Designing a nanobody against an ascorbate-specific EIIA protein

How can a binder grip a surface where greasy side chains lie beside polar and charged ones? It must cover the former while leaving the latter a partner or access to water. That is the problem posed by this site on the ascorbate-specific PTS system EIIA component from Bacillota.

Target sequence: MQIVAKENIRLGVRAAGWEEAIREAGRLLLQSGQIREAYIDHMIQSVKTLGPYIVIIPGVAIAHARPDETVLAEGVSVITLEKAVAFGNPDNDPVDIVWAFAARSNNGHLETIARLSRFLENDRDLALLRQASDADFAYRLINRTAQP

Starting nanobody: QVQLVESGGGLVQAGGSLRLACIASGRGFSSLGMAWFRQAPGKEREFVAAITSSKGSTYYGESVKGRFTISRDNAKNTVYLQMNRLKPEDTAVYFCAADDFLNLFILEEGYHRFWGQGTQVTVSS

A model of the two together, with the target as the first chain:
């Protein structure tokens, strides 16, 4: 079981601000056939309504919305940003790594989330991801913590 | 291995205040993200407030923002919800929940592993 598919990884992405960063991360899920475009709008609206709660540790956001019919298959994507952007989170801004997460139920993908949590706790691996320019390297780095 | 017990619920007049407490037992309270959810009869459970484990950042549902305040006291293993200017629509069972996944989905009920049994809040007109 992998955390993220290789086609759902893109490094060095340019985004003008946090809305575009979420759209770029979500576009990977859209292009992979995992969501409808409206799910991206849901993720953005959740931040507008509830604030930047998705910025969970320094520099890292996990965009997500409630599961509904706009999720076609469960999936994870990740982008790194060429230049970090502000989400408005006073503790963890600016953000240079944006994950997007789509689930088909409120408790879907619990094992994937546990593996992602372990990856994010590893300061060295997170620093390596921030510096990565090779998608194959990023894919192997992220998914080696998914191994049993 | 983490047990959560809520207290402080009751009957209050509209416009009044209540303070809920949630006491955690077990290990690692300071590493837990804590949240309050509520459920009114016939409705789905609703996010109310959350406080993160690391820097204590707080987040509130739109319907309670400005009226409710979440706080934590790590020395007493307790999270509080101060509820001011209560309205009849605040009537619900209030649940304390804990998240040890780095607060990844602190607003999402399905990803909190530990839950209290709930405390009833009733706001009369």
């Amino acid at each position: 079981m992998q955390i993220v598919a290789k086609e759902n990884i893109r490094l060095g992405v340019r985004a003008a601000g946090w809305e575009e960063a979420i759209r770029e991360a979500g576009r990977l899920l859209l292009q992979s056939g995992q969501i409808r475009e409206a799910y991206i709008d849901h993720m953005i609206q959740s931040v507008k309504t509830l604030g930047p709660y998705i910025v969970i540790i320094p520099g890292v956001a996990i965009a997500h919305a409630r599961p509904d019919e706009t999720v076609l298959a469960e999936g994870v994507s990740v982008i790194t940003l060429e230049k970090a952007v502000a989400f408005g989170n006073p503790d963890n801004d600016p953000v240079d790594i944006v994950w997007a997460f789509a689930a088909r139920s409120n408790n879907g993908h619990l094992e994937t989330i546990a593996r992602l949590s372990r990856f994010l706790e590893n300061d060295r691996d997170l620093a390596l991801l921030r510096q990565a320019s090779d998608a194959d390297f990023a894919y192997r780095l992220i998914n080696r913590t998914a191994q049993p | 291995q983490v047990q959560l017990v809520e207290s402080g619920g009751g009957l209050v007049q509209a416009g009044g205040s209540l303070r809920l407490a949630c006491i955690a037992s077990g290990r690692g309270f300071s590493s837990l993200g804590m949240a309050w959810f509520r459920q009114a009869p016939g409705k789905e459970r609703e996010f109310v407030a959350a406080i993160t484990s690391s820097k204590g950042s707080t987040y509130y549902g739109e319907s309670v923002k400005g009226r409710f305040t979440i706080s934590r006291d790590n020395a007493k293993n307790t999270v509080y919800l101060q509820m001011n200017r209560l309205k009849p629509e605040d009537t619900a069972v209030y649940f304390c929940a804990a998240d040890d996944f780095l607060n990844l989905f602190i607003l999402e009920e399905g990803y909190h592993r530990f839950w209290g049994q709930g405390t009833q809040v009733t706001v009369s007109s």

All structures here are computed, and each outcome comes from comparing modelled interfaces rather than from measurement. Residues are numbered sequentially along each chain, not by an antibody scheme. Substitutions are always in the binder, and each design is built on and compared with the current lead, initially the starting nanobody.

1. Problem: In the binder's CDR3 loop, L104 lies against target I56, I62 and S117, and F105 against target I62, H64, F101 and I113. What does L104V+F105Y do? Solution: It is predicted to impair binding, and no reliable pose emerges. Valine branches close to the backbone and tyrosine brings a hydroxyl into mostly greasy surroundings, so either could be responsible.

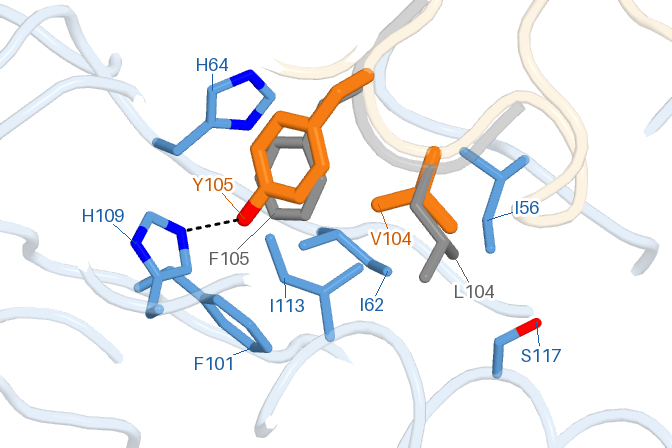
L104V+F105Y near target I56, I62, H64 and I113, with old side chains gray, new ones orange and target residues blue. The close-ups each come from a single predicted structure, whose polar contacts are dashed; a bond that most other predictions lack is treated as absent in the text.

2. Problem: Binder Y59, in CDR2, touches target Y53 and hydrogen-bonds to N89, while L107, in CDR3, covers target L50 and Y53. How does Y59H+L107T fare? Solution: The modelled interaction gets weaker, and the nanobody's placement is uncertain. Both replacements are smaller and more polar, which may leave target Y53 poorly covered.

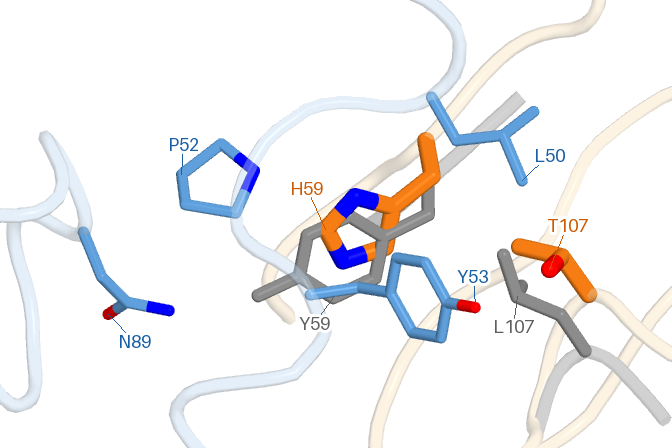
Y59H+L107T beside target L50, Y53 and N89.

3. Problem: Binder F101, in CDR3, rests on target A114, and F105 sits among target I62, H64, F101 and I113. Can F101D+F105I stand in for these rings? Solution: The design is inferior by the score and has no dependable pose. A charge beside nonpolar surface could be costly, as could losing the flat ring at 105.

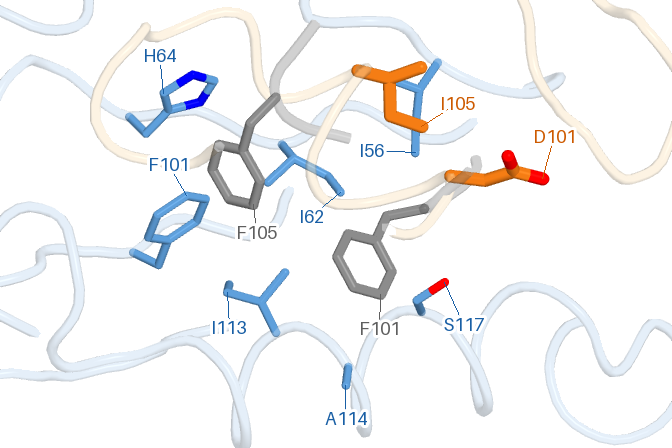
F101D+F105I with target I62, H64, I113 and A114.

4. Problem: Binder S57, in CDR2, hydrogen-bonds to target D91, and G110, in CDR3, only grazes target N106, N107 and L110. What follows from S57P+G110N? Solution: The pair is predicted to diminish binding, with no convincing arrangement of the complex. Proline removes the serine hydroxyl and restricts the backbone, a plausible cost, though asparagine may contribute.

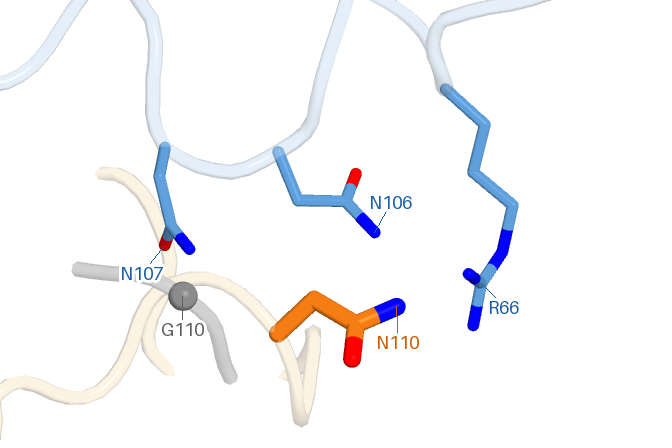
G110N near target R66, N106 and N107.

5. Problem: Binder F101 contacts target A114, and L104 contacts target I56, I62 and S117. What happens with F101P+L104I, which keeps both positions nonpolar? Solution: The modelled interaction weakens, and no trustworthy pose is found. Proline and isoleucine both limit backbone freedom, so the loop's shape may matter as much as its greasiness.

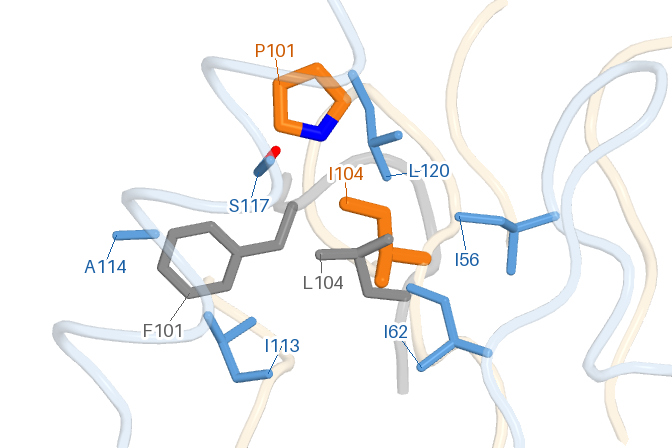
F101P+L104I with target I56, I62, A114 and S117.

6. Problem: In CDR3, L102 lies on target S117, L120 and E121, and E108 touches target H64. What if L102K+E108L adds one charge and removes another? Solution: Predicted binding is essentially unchanged. K102 only brushes target I56 and E121, L108 still touches H64, and binder Y111 loses its contacts with target N106 and N107. The contacts do not explain why these losses cost so little. The current lead stays.

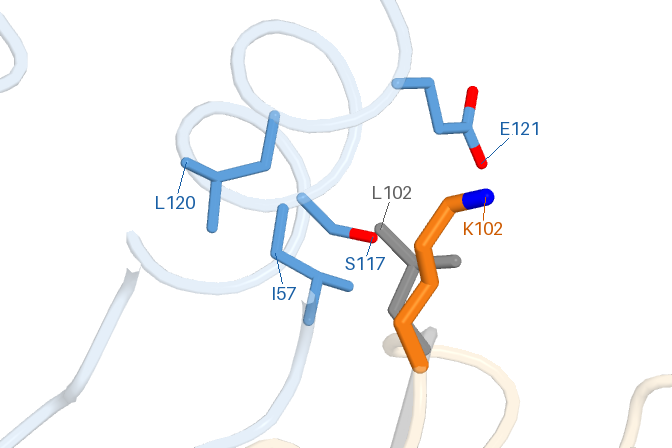
L102K near target S117, L120 and E121.

7. Problem: Binder L104 meets target I56, I62 and S117, while G110 hardly reaches target N106, N107 and L110. What comes of shrinking one and charging the other in L104A+G110E? Solution: This is predicted to improve binding, and it becomes the current lead. A104 still touches I56 and I62, and its backbone hydrogen-bonds to target H64. E110 lies against target R66 and P67, with a salt bridge to R66 and a backbone hydrogen bond to H109. Binder F101 gains target L110 and I113, and L102 gains I56, although Y59 loses its bond to N89 and Y111 leaves N106. Alanine may let the loop settle closer while glutamate anchors it, but their contributions cannot be separated.

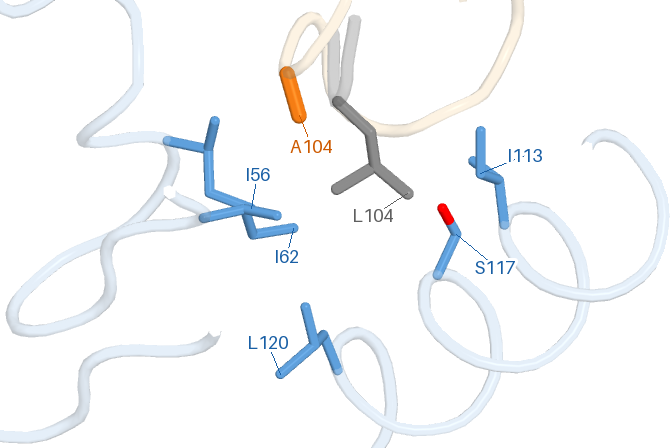
L104A with target I56, I62 and S117.

8. Problem: Binder S57 bonds to target D91, and L102 now covers target I56, S117, L120 and E121. How does S57M+L102R compare? Solution: It is far inferior by the score and yields no credible pose. Methionine cannot replace serine's hydrogen bond, and arginine may fit poorly beside I56 and L120. Since lysine at 102 is tolerated in design 6, charge alone is a doubtful explanation.

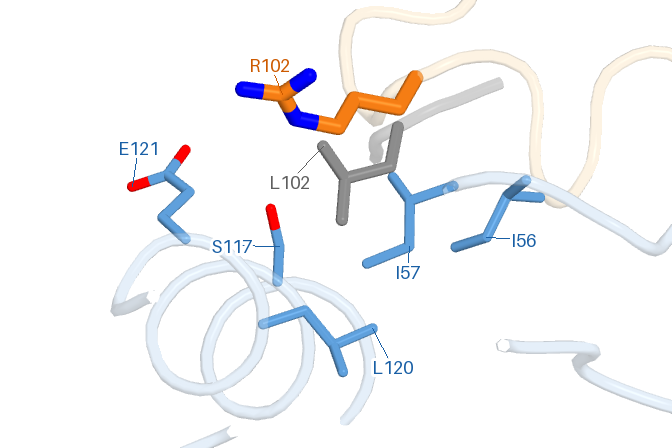
L102R near target I56, L120 and E121.

9. Problem: Binder Y111, in CDR3, now nestles among target H64, P67, A103, H109 and I113 and hydrogen-bonds to the backbone of A65. With L102 still on target I56, S117, L120 and E121, what does L102R+Y111L do? Solution: The modelled interaction gets much weaker, leaving the pose unresolved. Leucine lacks tyrosine's ring and hydroxyl, but arginine, shared with design 8, is also a suspect.

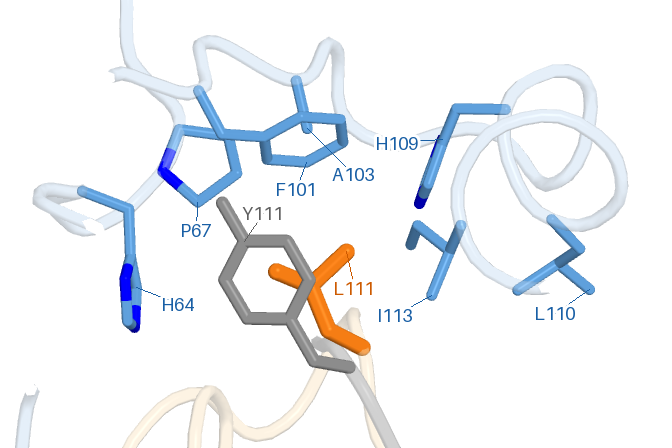
Y111L among target H64, P67, A103, H109 and I113.

10. Problem: Binder F101 lies on target L110, I113 and A114, and F105 on target H64, F101 and I113. What is the effect of giving each a hydroxyl in F101Y+F105Y? Solution: It is predicted to diminish binding sharply, and the nanobody has no settled position. A hydroxyl buried without a partner is costly, which may apply to either ring.

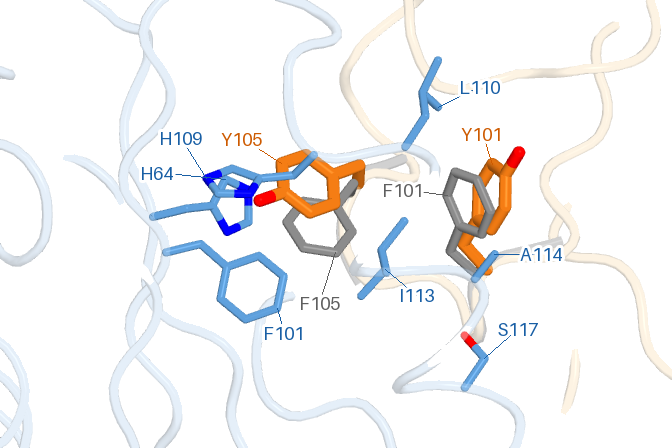
F101Y+F105Y with target H64, F101, L110, I113 and A114.

11. Problem: The same binder rings flank target I113, F101 toward L110 and A114 and F105 toward H64. What about F101Y+F105H, with a smaller ring at 105? Solution: This design is greatly inferior by the score, again without a reliable pose. Histidine's polar nitrogens may suit the patch poorly, though F101Y could account for both this result and the previous one.

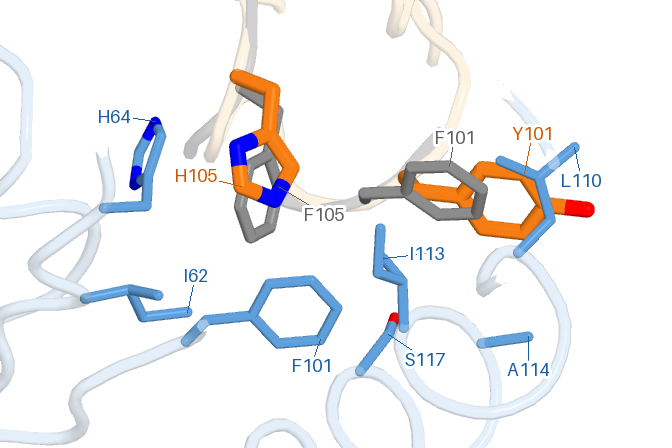
F101Y+F105H with target H64, F101, I113 and A114.

12. Problem: Binder L102 spans target I56, S117, L120 and E121, and E109, in CDR3, just skims target R66. What does L102W+E109D bring? Solution: It is predicted to impair binding. Yet W102 keeps leucine's partners and adds target I57, and D109 forms a salt bridge with R66. Binder F101 shifts from target L110 and A114 to I62, L116 and S117, and E108 loses R66. That rearrangement may outweigh the new contacts.

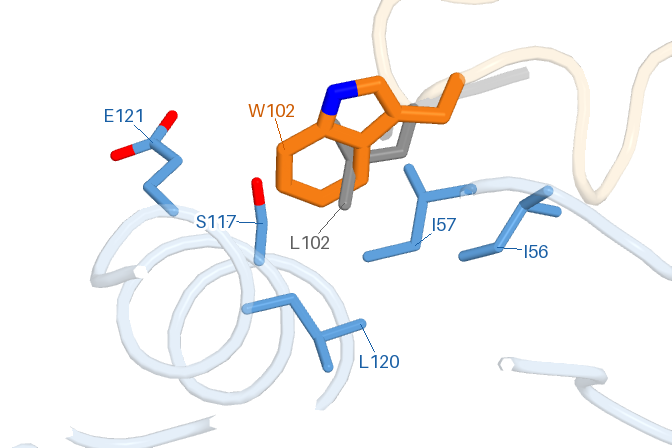
L102W with target I56, I57, S117, L120 and E121.

13. Problem: Binder F101 covers target L110, I113 and A114, while Y111 sits by target H64, P67 and H109 and bonds to A65. How do the smaller side chains of F101L+Y111S fare? Solution: The modelled interaction becomes far weaker, with no dependable pose. Serine is probably too short to fill tyrosine's place, and leucine may cover less than phenylalanine.

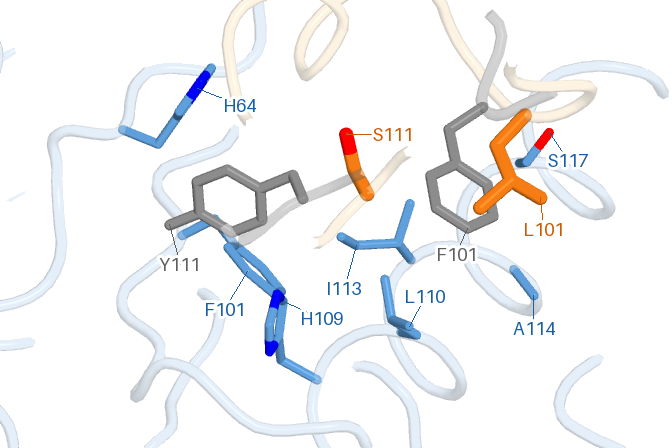
F101L+Y111S near target H64, H109, L110, I113 and A114.

14. Problem: Binder S57 bonds to target D91, and F105 contacts target H64, F101 and I113. What results from S57G+F105L? Solution: The pair is predicted to impair binding severely, and the complex cannot be placed with confidence. Glycine gives up the hydroxyl, and leucine, though greasy, lacks a flat aromatic face. Either loss could matter.

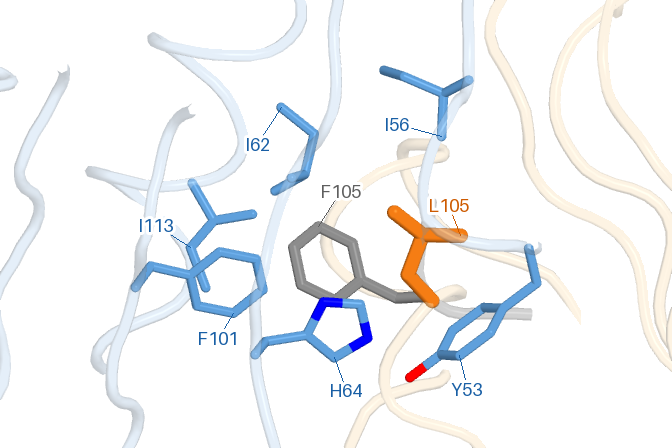
F105L with target I62, H64, F101 and I113.

15. Problem: Binder E108 hydrogen-bonds to target Y53 and H64 and touches R66, while E110 pairs with R66 and contacts P67 and H109. What happens with E108D+E110G, which shortens one acid and restores the original glycine? Solution: The design is inferior by the score. D108 keeps only the bond to H64, and G110 merely grazes target N106, N107 and L110. Binder Y111 trades target P67 and the A65 bond for L110, which binder F101 loses. The reach of the glutamates probably helps organize this polar edge.

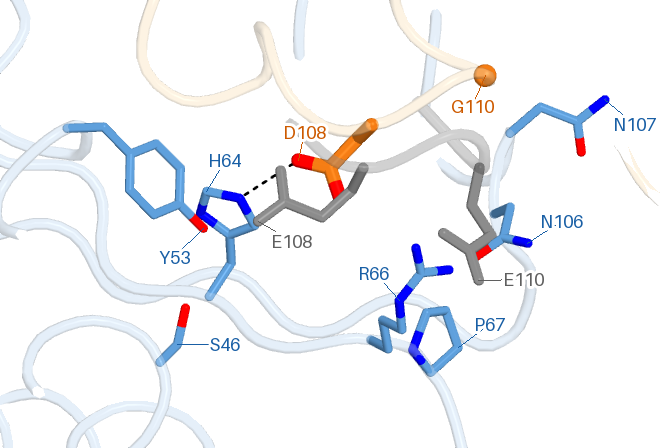
E108D+E110G near target Y53, H64, R66 and P67.

16. Problem: In CDR3, N103 makes only glancing contact with target Y53 and I56, and R113 leans on target L110. What does N103D+R113Q do? Solution: It is predicted to boost binding greatly and becomes the current lead. D103 remains peripheral, Q113 hardly touches L110, and binder K55, in CDR2, gains a salt bridge with target D91. These modest changes do not explain so large a gain. A more negative loop may suit the region around target R66, but neither substitution is tested alone.

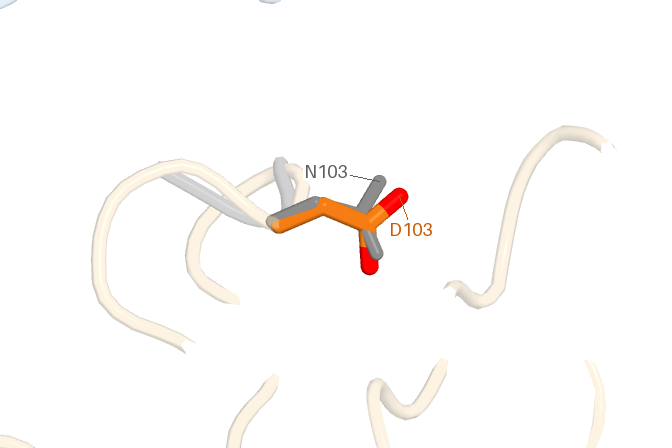
N103D, with no target residue close enough to be drawn.

17. Problem: Binder E108 hydrogen-bonds to target Y53 and H64 and lies against R66, while H112, in CDR3, scarcely meets target L110. What is the outcome of E108H+H112L? Solution: The modelled interaction gets much weaker. H108 keeps the bond to Y53 and touches H64, but loses the H64 bond and the R66 contact. L112 finds no lasting partner, the K55 salt bridge disappears, and binder A104 and F105 leave target I62. The loop seems to lose its seating, perhaps through either substitution, since leucine at 108 is tolerated in design 6.

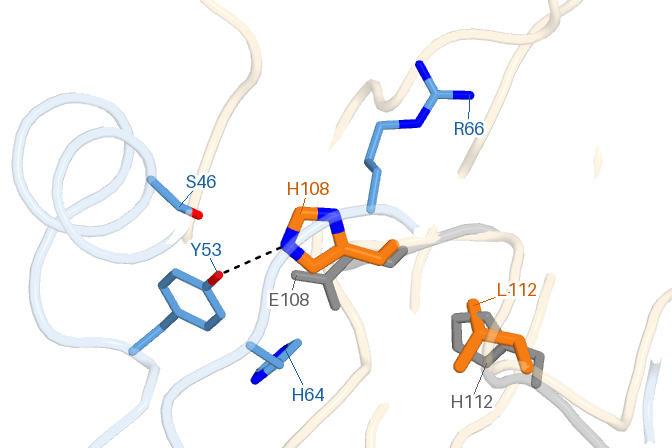
E108H+H112L near target Y53, H64 and R66.

The best overall is design 16, carrying L104A+G110E+N103D+R113Q. It is far superior to the start by the score, although its predicted interface is only moderately confident.

Final nanobody: QVQLVESGGGLVQAGGSLRLACIASGRGFSSLGMAWFRQAPGKEREFVAAITSSKGSTYYGESVKGRFTISRDNAKNTVYLQMNRLKPEDTAVYFCAADDFLDAFILEEEYHQFWGQGTQVTVSS

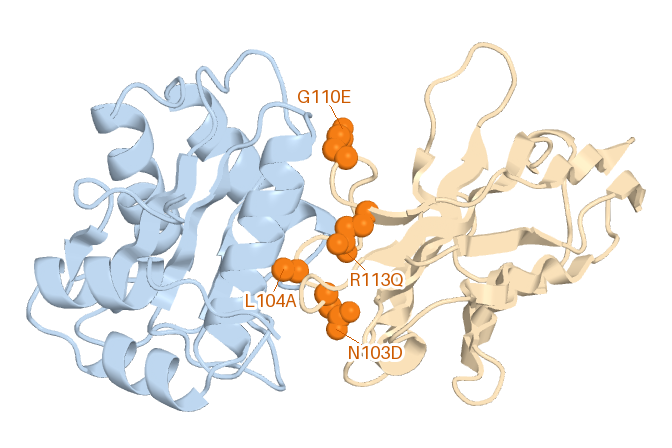
The final complex, with the target pale blue, the binder pale orange and side chains that differ from the start as orange spheres.

What does this target want? The predictions favor a CDR3 that covers its greasy patch, with phenylalanines at binder 101 and 105 around target I113, leucine at 102 by I56 and L120, a small alanine at 104 against I56 and I62, and leucine at 107 on L50 and Y53. Binder Y111 supplies a ring beside target H64 and P67 and a hydrogen bond to A65.

At the polar edge they favor acids, with binder E108 bonding to target Y53 and H64, and E109 and E110 pairing with R66. They also favor D103 together with Q113 at the binder's periphery. From CDR2, K55 pairs with target D91 and Y59 rests on Y53.

The predictions argue against replacing the rings at binder 101, 105 and 111 or the serine at 57, putting arginine or tryptophan at 102, and trimming the glutamates. Because every substitution comes with a partner, these cautions apply most firmly to the combinations tried.